# Designing a helical minibinder against a bacterial phasin domain

The site on this bacterial phasin domain-containing protein is a long helical surface, rich in methionine and aromatic side chains and interrupted by a few polar groups. The chemical problem is to cover the oily stretches closely while giving those polar groups suitable partners. The binder is a three-helix protein of 91 residues.

Target sequence: MEIQQITKQMIGFRRMMFNNTCNAFNVIQDNSTSMMNGFLKQFPWITEDARKPLNDSMTFFKHTGNNYQKIVDEGYNYLEKMTDTK

Starting binder: MKELIKLFREQSKEFLKLLRSTKNADADIFKNLGANKIKKMFTDKMDALIDVYEDADKAQLDLMEDIDDENVEEKLEEAKKKFEKRLKEVV

The two are predicted to dock like this:
């Protein structure tokens, strides 16, 4: 067993854990937001102004989370390139 | 290897902090809109997701601490399969 190969596999698994966890979080968030919007539609006296804070907050968290995910994933690209150098 | 273990430990610490903070913020939004059932479902799923990640994180770090184990590659593959299976059960 070469130390370079197992190190590369460790980096790959860490990258998979991070990305798949982020993707699962996005699914849970999207499903919950969709259910909340559907729930609020059952109360037609609740205006779009009352629903706006929900949608704005979710958009902010998605944008911030996606930027974080992108930055971290580029860090993994760098780490994987370093283990290929030899 | 010690530097990589330290890096992964630091990254997991910050990632878990972000996951927990976002979970709490989203849960508060659902609560404030009066959807306590949606809040509970969301919180339960997020707690399960965090547990899946934490368990995989600890398992990998333990393997990295014992990198010379002749079975490390087999154990890593088992950890990958366990993580993927548990993650699908959450979503």

Every structure and outcome here is computed, and none has been confirmed by experiment. Each step is compared with the best design so far, and changes always refer to binder residues.

## 1. M46L + F83M

Binder M46, in helix 2, rests against target F25 and I28. F83, in helix 3, spans target F13, M16, M17 and N20.

Predicted binding is essentially unchanged, and the starting design stays. L46 keeps the same partners, while M83 holds only target M17. The broad reach of the F83 ring appears dispensable.

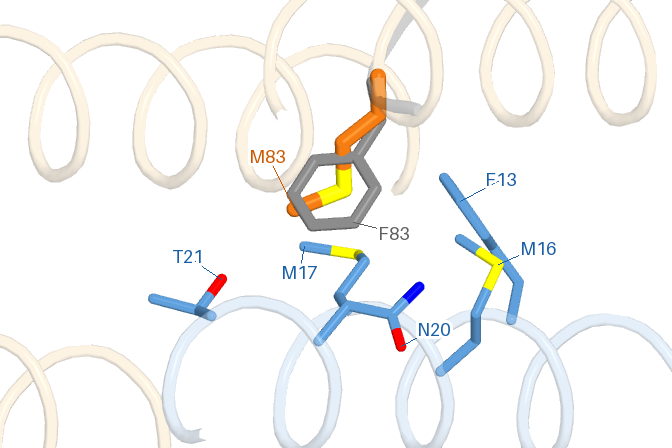
F83M beside target F13, M16, M17, N20 and T21, with the old side chain in gray, the new one in orange and target residues in blue. Each close-up shows one of several predicted models, with close polar atoms joined by dashes; the text counts only contacts that most of the models share.

## 2. F83L

The same phenylalanine, lying across target F13, M16, M17 and N20, now changes alone.

The change is predicted to be tolerated, without a gain, and is not kept. Leucine retains target F13 and M17. Together with step 1, this suggests that a medium-sized hydrophobic side chain is enough here.

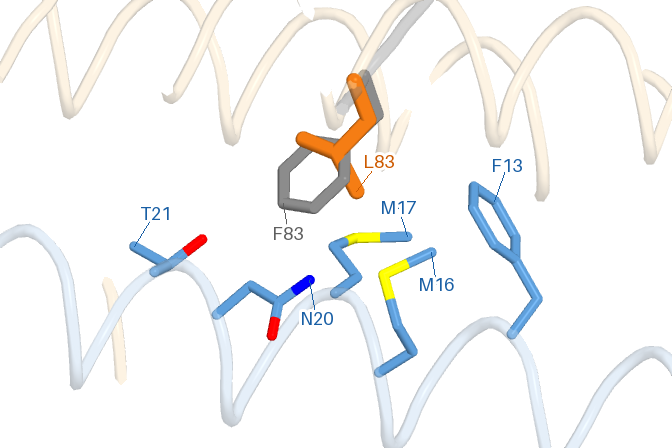
F83L with target F13, M16, M17, N20 and T21.

## 3. D57S + E84N

Binder D57, in helix 2, forms a salt bridge with target R14. E84, in helix 3, touches target M16.

The modelled interaction stays about the same, so neither change is adopted. S57 hydrogen-bonds to R14, and N84 keeps M16 while adding a hydrogen bond to target N20. The arginine seems able to accept a neutral partner, although the second change could mask a cost.

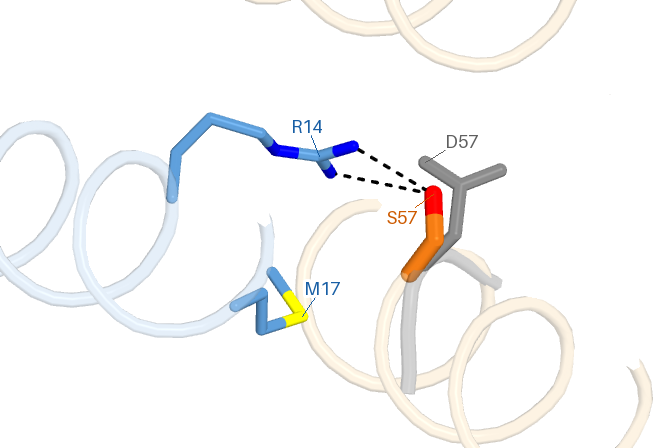
D57S near target R14 and M17.

## 4. F8L

In helix 1, binder F8 lies against target M10, I11 and R14.

This change is predicted to be advantageous, and it enters the best design so far. L8 gives up M10 and I11, keeps R14 and reaches target Y76. Nearby, binder Q11 gains a hydrogen bond to target Y68. A smaller, nonaromatic side chain may let helix 1 settle more comfortably against the target.

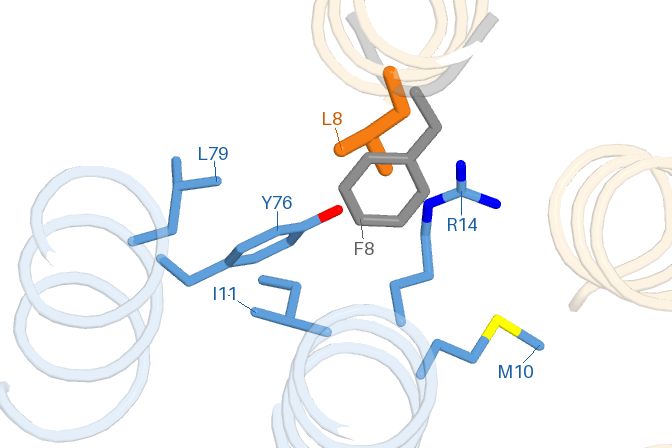
F8L among target M10, I11, R14, Y76 and L79.

## 5. A56S + D57S

These are neighbors in helix 2. Binder A56 touches target M17, and D57 still holds its salt bridge to target R14.

The pair is predicted to stabilize the complex and is carried forward with F8L. S56 only grazes target F13 and M17, while S57 hydrogen-bonds to R14. Farther away, binder L33 reaches target L40 and binder L87 reaches target T21, so a small adjustment in seating may be responsible. Neither serine can take the credit alone, especially as D57S brought no gain in its earlier pairing.

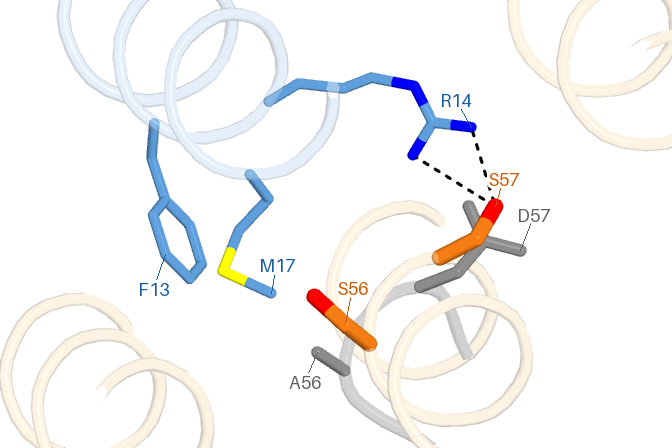
A56S + D57S with target F13, R14 and M17.

## 6. F15V

Binder F15, midway along helix 1, fills a patch formed by target F18, T21, C22 and Y68.

The variant is expected to be a weaker binder and is dropped. Valine keeps F18 and Y68 but loses T21 and C22, and binder Q11 loses its hydrogen bonding to Y68. The short, branched side chain probably leaves this patch underfilled.

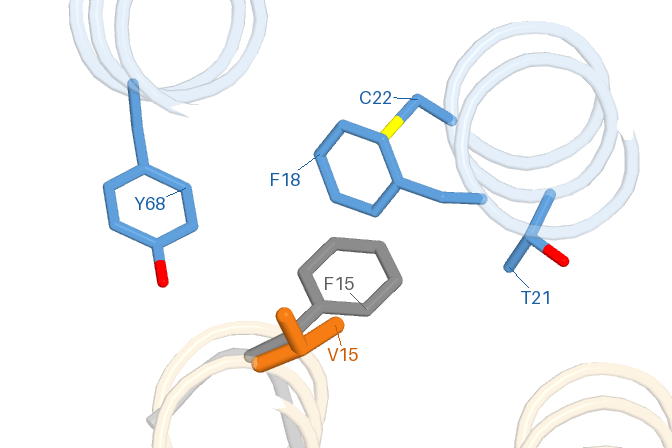
F15V facing target F18, T21, C22 and Y68.

## 7. T22I

Binder T22, in helix 1, sits against target F25 and F61.

Predicted binding is about level, and threonine stays. Isoleucine meets the same rings, and binder D26 picks up F61. Extra hydrophobic bulk seems to fit here without adding much.

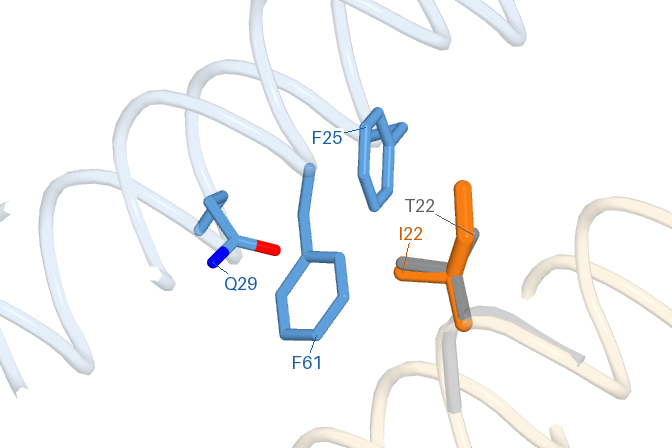
T22I beside target F25, Q29 and F61.

## 8. F42I + F83R

Binder F42, in helix 2, contacts target I28, while F83 now touches target F13 and M17.

The combination is predicted to be severely damaging and is discarded. The binder adopts a different pose, with R83 against target S57 and F60, and I42 only brushing target I71 and G75. A charge on the oily patch that accepted methionine and leucine is a plausible cause, but the loss of the F42 ring may also matter.

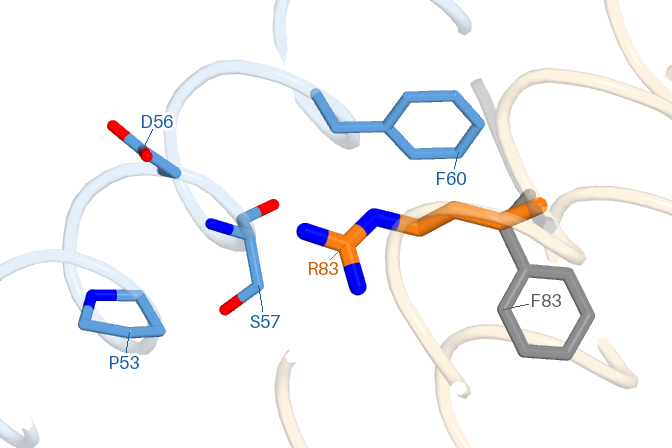
F83R with target P53, D56, S57 and F60, the old binder superimposed on the new pose.

## 9. K85R

Binder K85, in helix 3, has no persistent contact with the target.

The modelled interaction is much the same, and the change is not retained. Arginine finds no lasting partner either, as might be expected when one positive side chain replaces another away from the interface.

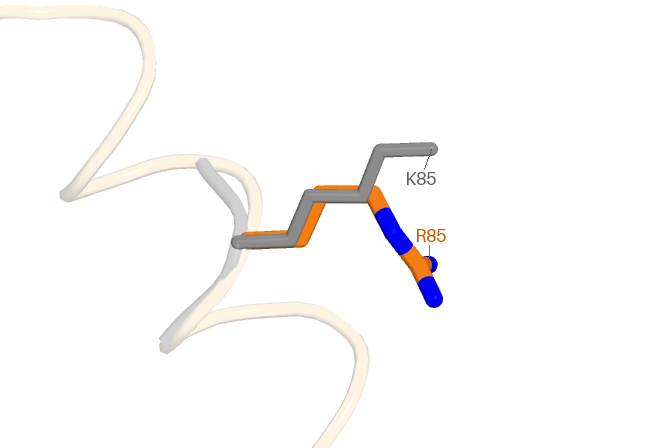
K85R, with no target residue near enough to be drawn.

## 10. L18I + L87P

Binder L18, in helix 1, touches target Y68. L87, near the end of helix 3, covers target M17, N20 and T21.

Predicted binding is sharply reduced, and both leucines stay. The binder docks differently, with I18 on target T21 and P87 making only glancing contact with target F60. Proline lacks the backbone NH that a helix relies on, which makes it the likelier culprit, though the two changes are not separated.

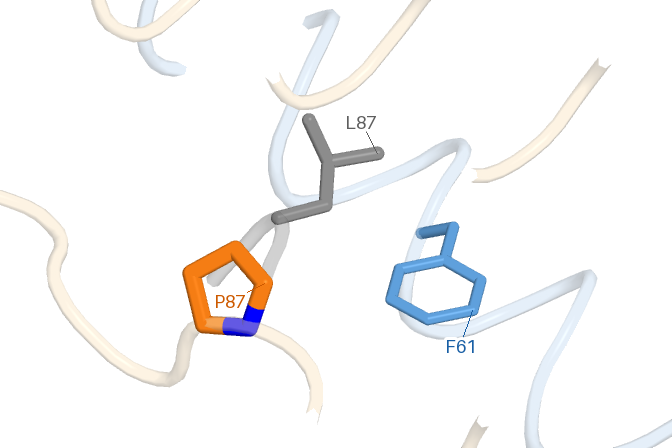
L87P with target F61, the old binder superimposed on the new pose.

## 11. A35L

Binder A35, in the loop between helices 1 and 2, touches target F39.

The change is predicted to destabilize the complex and is set aside. Leucine adds target M36, but binder L33 loses target L40 and binder I38 loses target F39. The larger side chain may displace its neighbors at this turn.

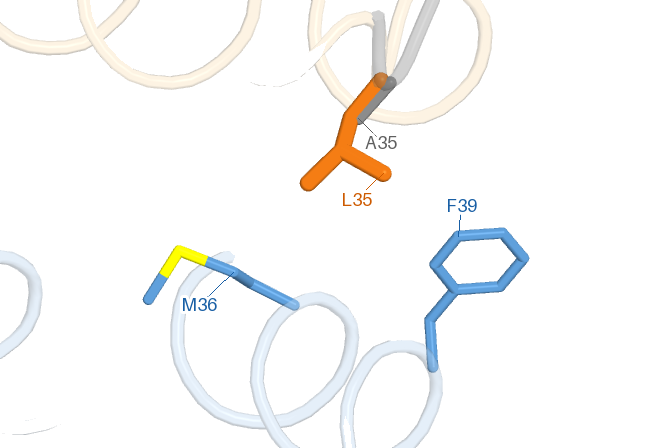
A35L next to target M36 and F39.

## 12. D26N + Q60D

Binder D26, in helix 1, hydrogen-bonds to target Q29 and touches target M58. Q60, in helix 2, lies against target F13 and R14.

Together they are predicted to be tolerated, leaving the best design so far in place. N26 preserves the Q29 hydrogen bond, and D60 forms a salt bridge with R14. Meanwhile, binder Q11 loses target Y68 and V72, so gains and losses may cancel.

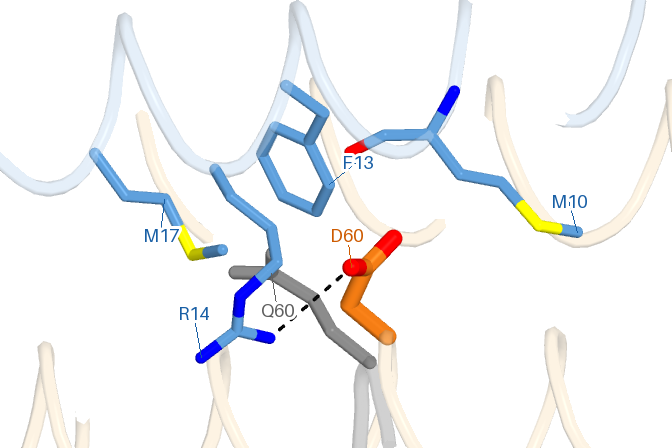
Q60D among target M10, F13, R14 and M17.

## 13. F30V + V72I

Binder F30, late in helix 1, spans target S32, M36 and M58. Binder V72, in helix 3, touches target I6.

The modelled interaction gets weaker, and the pair is dropped. I72 adds target M10, but V30 retains only M36. Losing the ring's reach is a likely reason, although this step cannot assign the cost to either change.

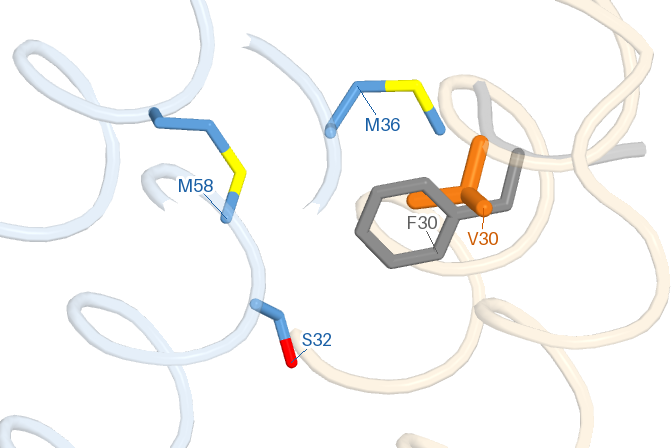
F30V facing target S32, M36 and M58.

## 14. M1I + K80R

The binder's N-terminal M1 contacts target T7, and K80, in helix 3, rests against target F13.

This variant is expected to be a much weaker binder and is not kept. I1 scarcely reaches T7, while R80 keeps F13 and adds target M16. Binder L33 and L87 lose target L40 and T21, respectively. These modest contact differences do not explain so large a drop.

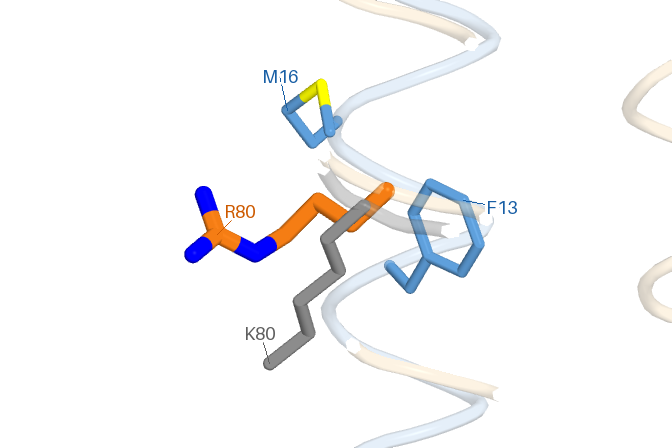
K80R beside target F13 and M16.

## 15. F30S

Binder F30, which bridges target S32, M36 and M58, is now changed by itself.

Predicted binding is reduced, so phenylalanine remains. Serine touches only M36, just as valine did. This isolates a cost at position 30 and suggests that a large hydrophobic side chain is needed to span the two methionines.

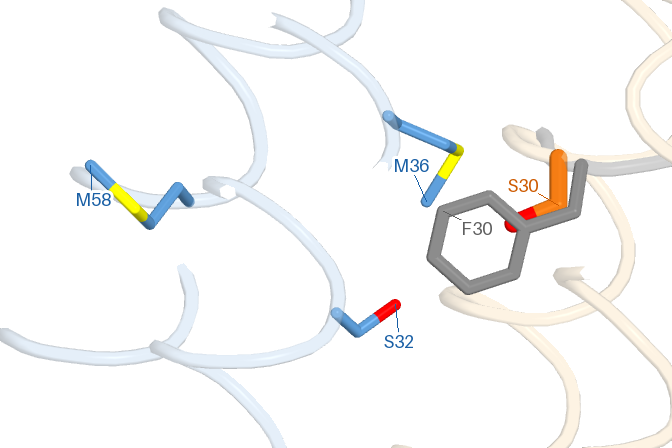
F30S facing target S32, M36 and M58.

## 16. F15K + L76D

Binder F15 occupies the patch of target F18, T21, C22 and Y68. Binder L76, in helix 3, touches target Q9 and M10.

The pair is predicted to destabilize the complex greatly and is discarded. The pose shifts, and K15 touches target F18 and V72 and hydrogen-bonds to target Y76, while D76 keeps only M10. Both changes put charge against largely nonpolar surface, where shedding water is probably costly. Their separate shares are unknown.

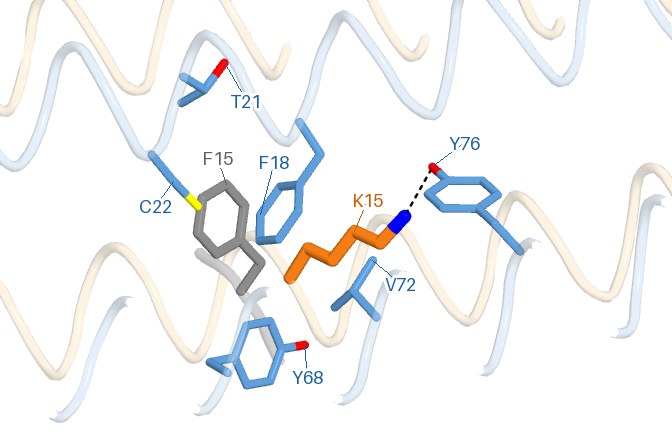
F15K with target F18, T21, C22, Y68, V72 and Y76.

## 17. L8Y

Binder L8 lies against target R14, with a backbone-mediated hydrogen bond between them.

The modelled interaction gets far weaker, and leucine stays. Tyrosine keeps these R14 contacts and adds target I11. Binder Q11, however, loses target V72 and its backbone hydrogen bond with target Y68, and bonds to target R14 and Y76. Since both phenylalanine and tyrosine fare worse than leucine, a ring here may disturb the seating of helix 1.

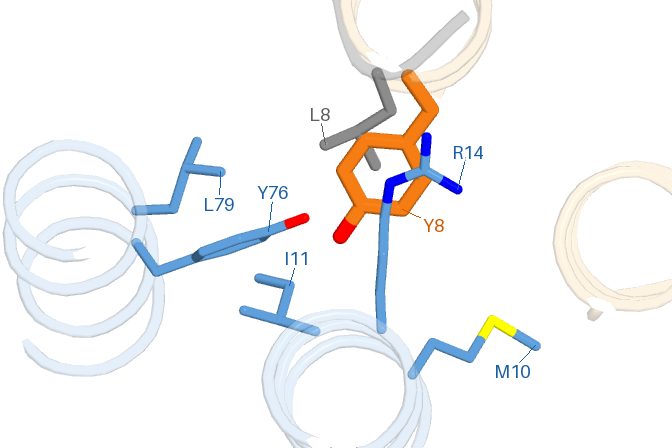
L8Y among target M10, I11, R14, Y76 and L79.

## The resulting design

The best design overall comes from step 5 and carries F8L + A56S + D57S. It is expected to be a much stronger binder than the start, and its interface is predicted with confidence.

Final binder: MKELIKLLREQSKEFLKLLRSTKNADADIFKNLGANKIKKMFTDKMDALIDVYEDSSKAQLDLMEDIDDENVEEKLEEAKKKFEKRLKEVV

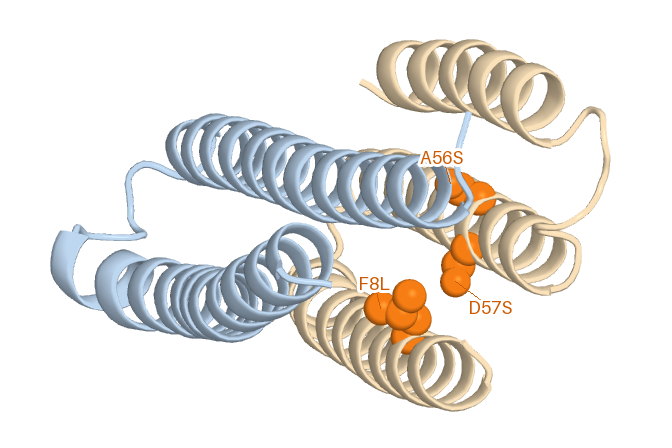
The whole final complex, with the target in pale blue, the binder in pale orange and side chains that differ from the start as orange spheres.

## What this target wants from a binder

The predictions favor large hydrophobic side chains at two anchors on helix 1: binder F15 against target F18, T21, C22 and Y68, and binder F30 across target S32, M36 and M58. Elsewhere they favor restraint, with leucine over an aromatic ring at binder position 8 and alanine over leucine at 35.

Around target R14, the favored arrangement includes serines at binder positions 56 and 57, supported only as a pair. A salt bridge to this arginine does not appear necessary. Binder Q11 hydrogen-bonds to target Y68 in the best design, though its own contribution is untested.

There is latitude at binder positions 22, 46 and 83, where the hydrophobic replacements are predicted to be tolerated, and at 85, away from the interface. The predictions argue against shrinking either anchor. With less certainty, because the changes came in pairs, they also disfavor charge at binder positions 15, 76 and 83, proline at 87, and the combination M1I + K80R.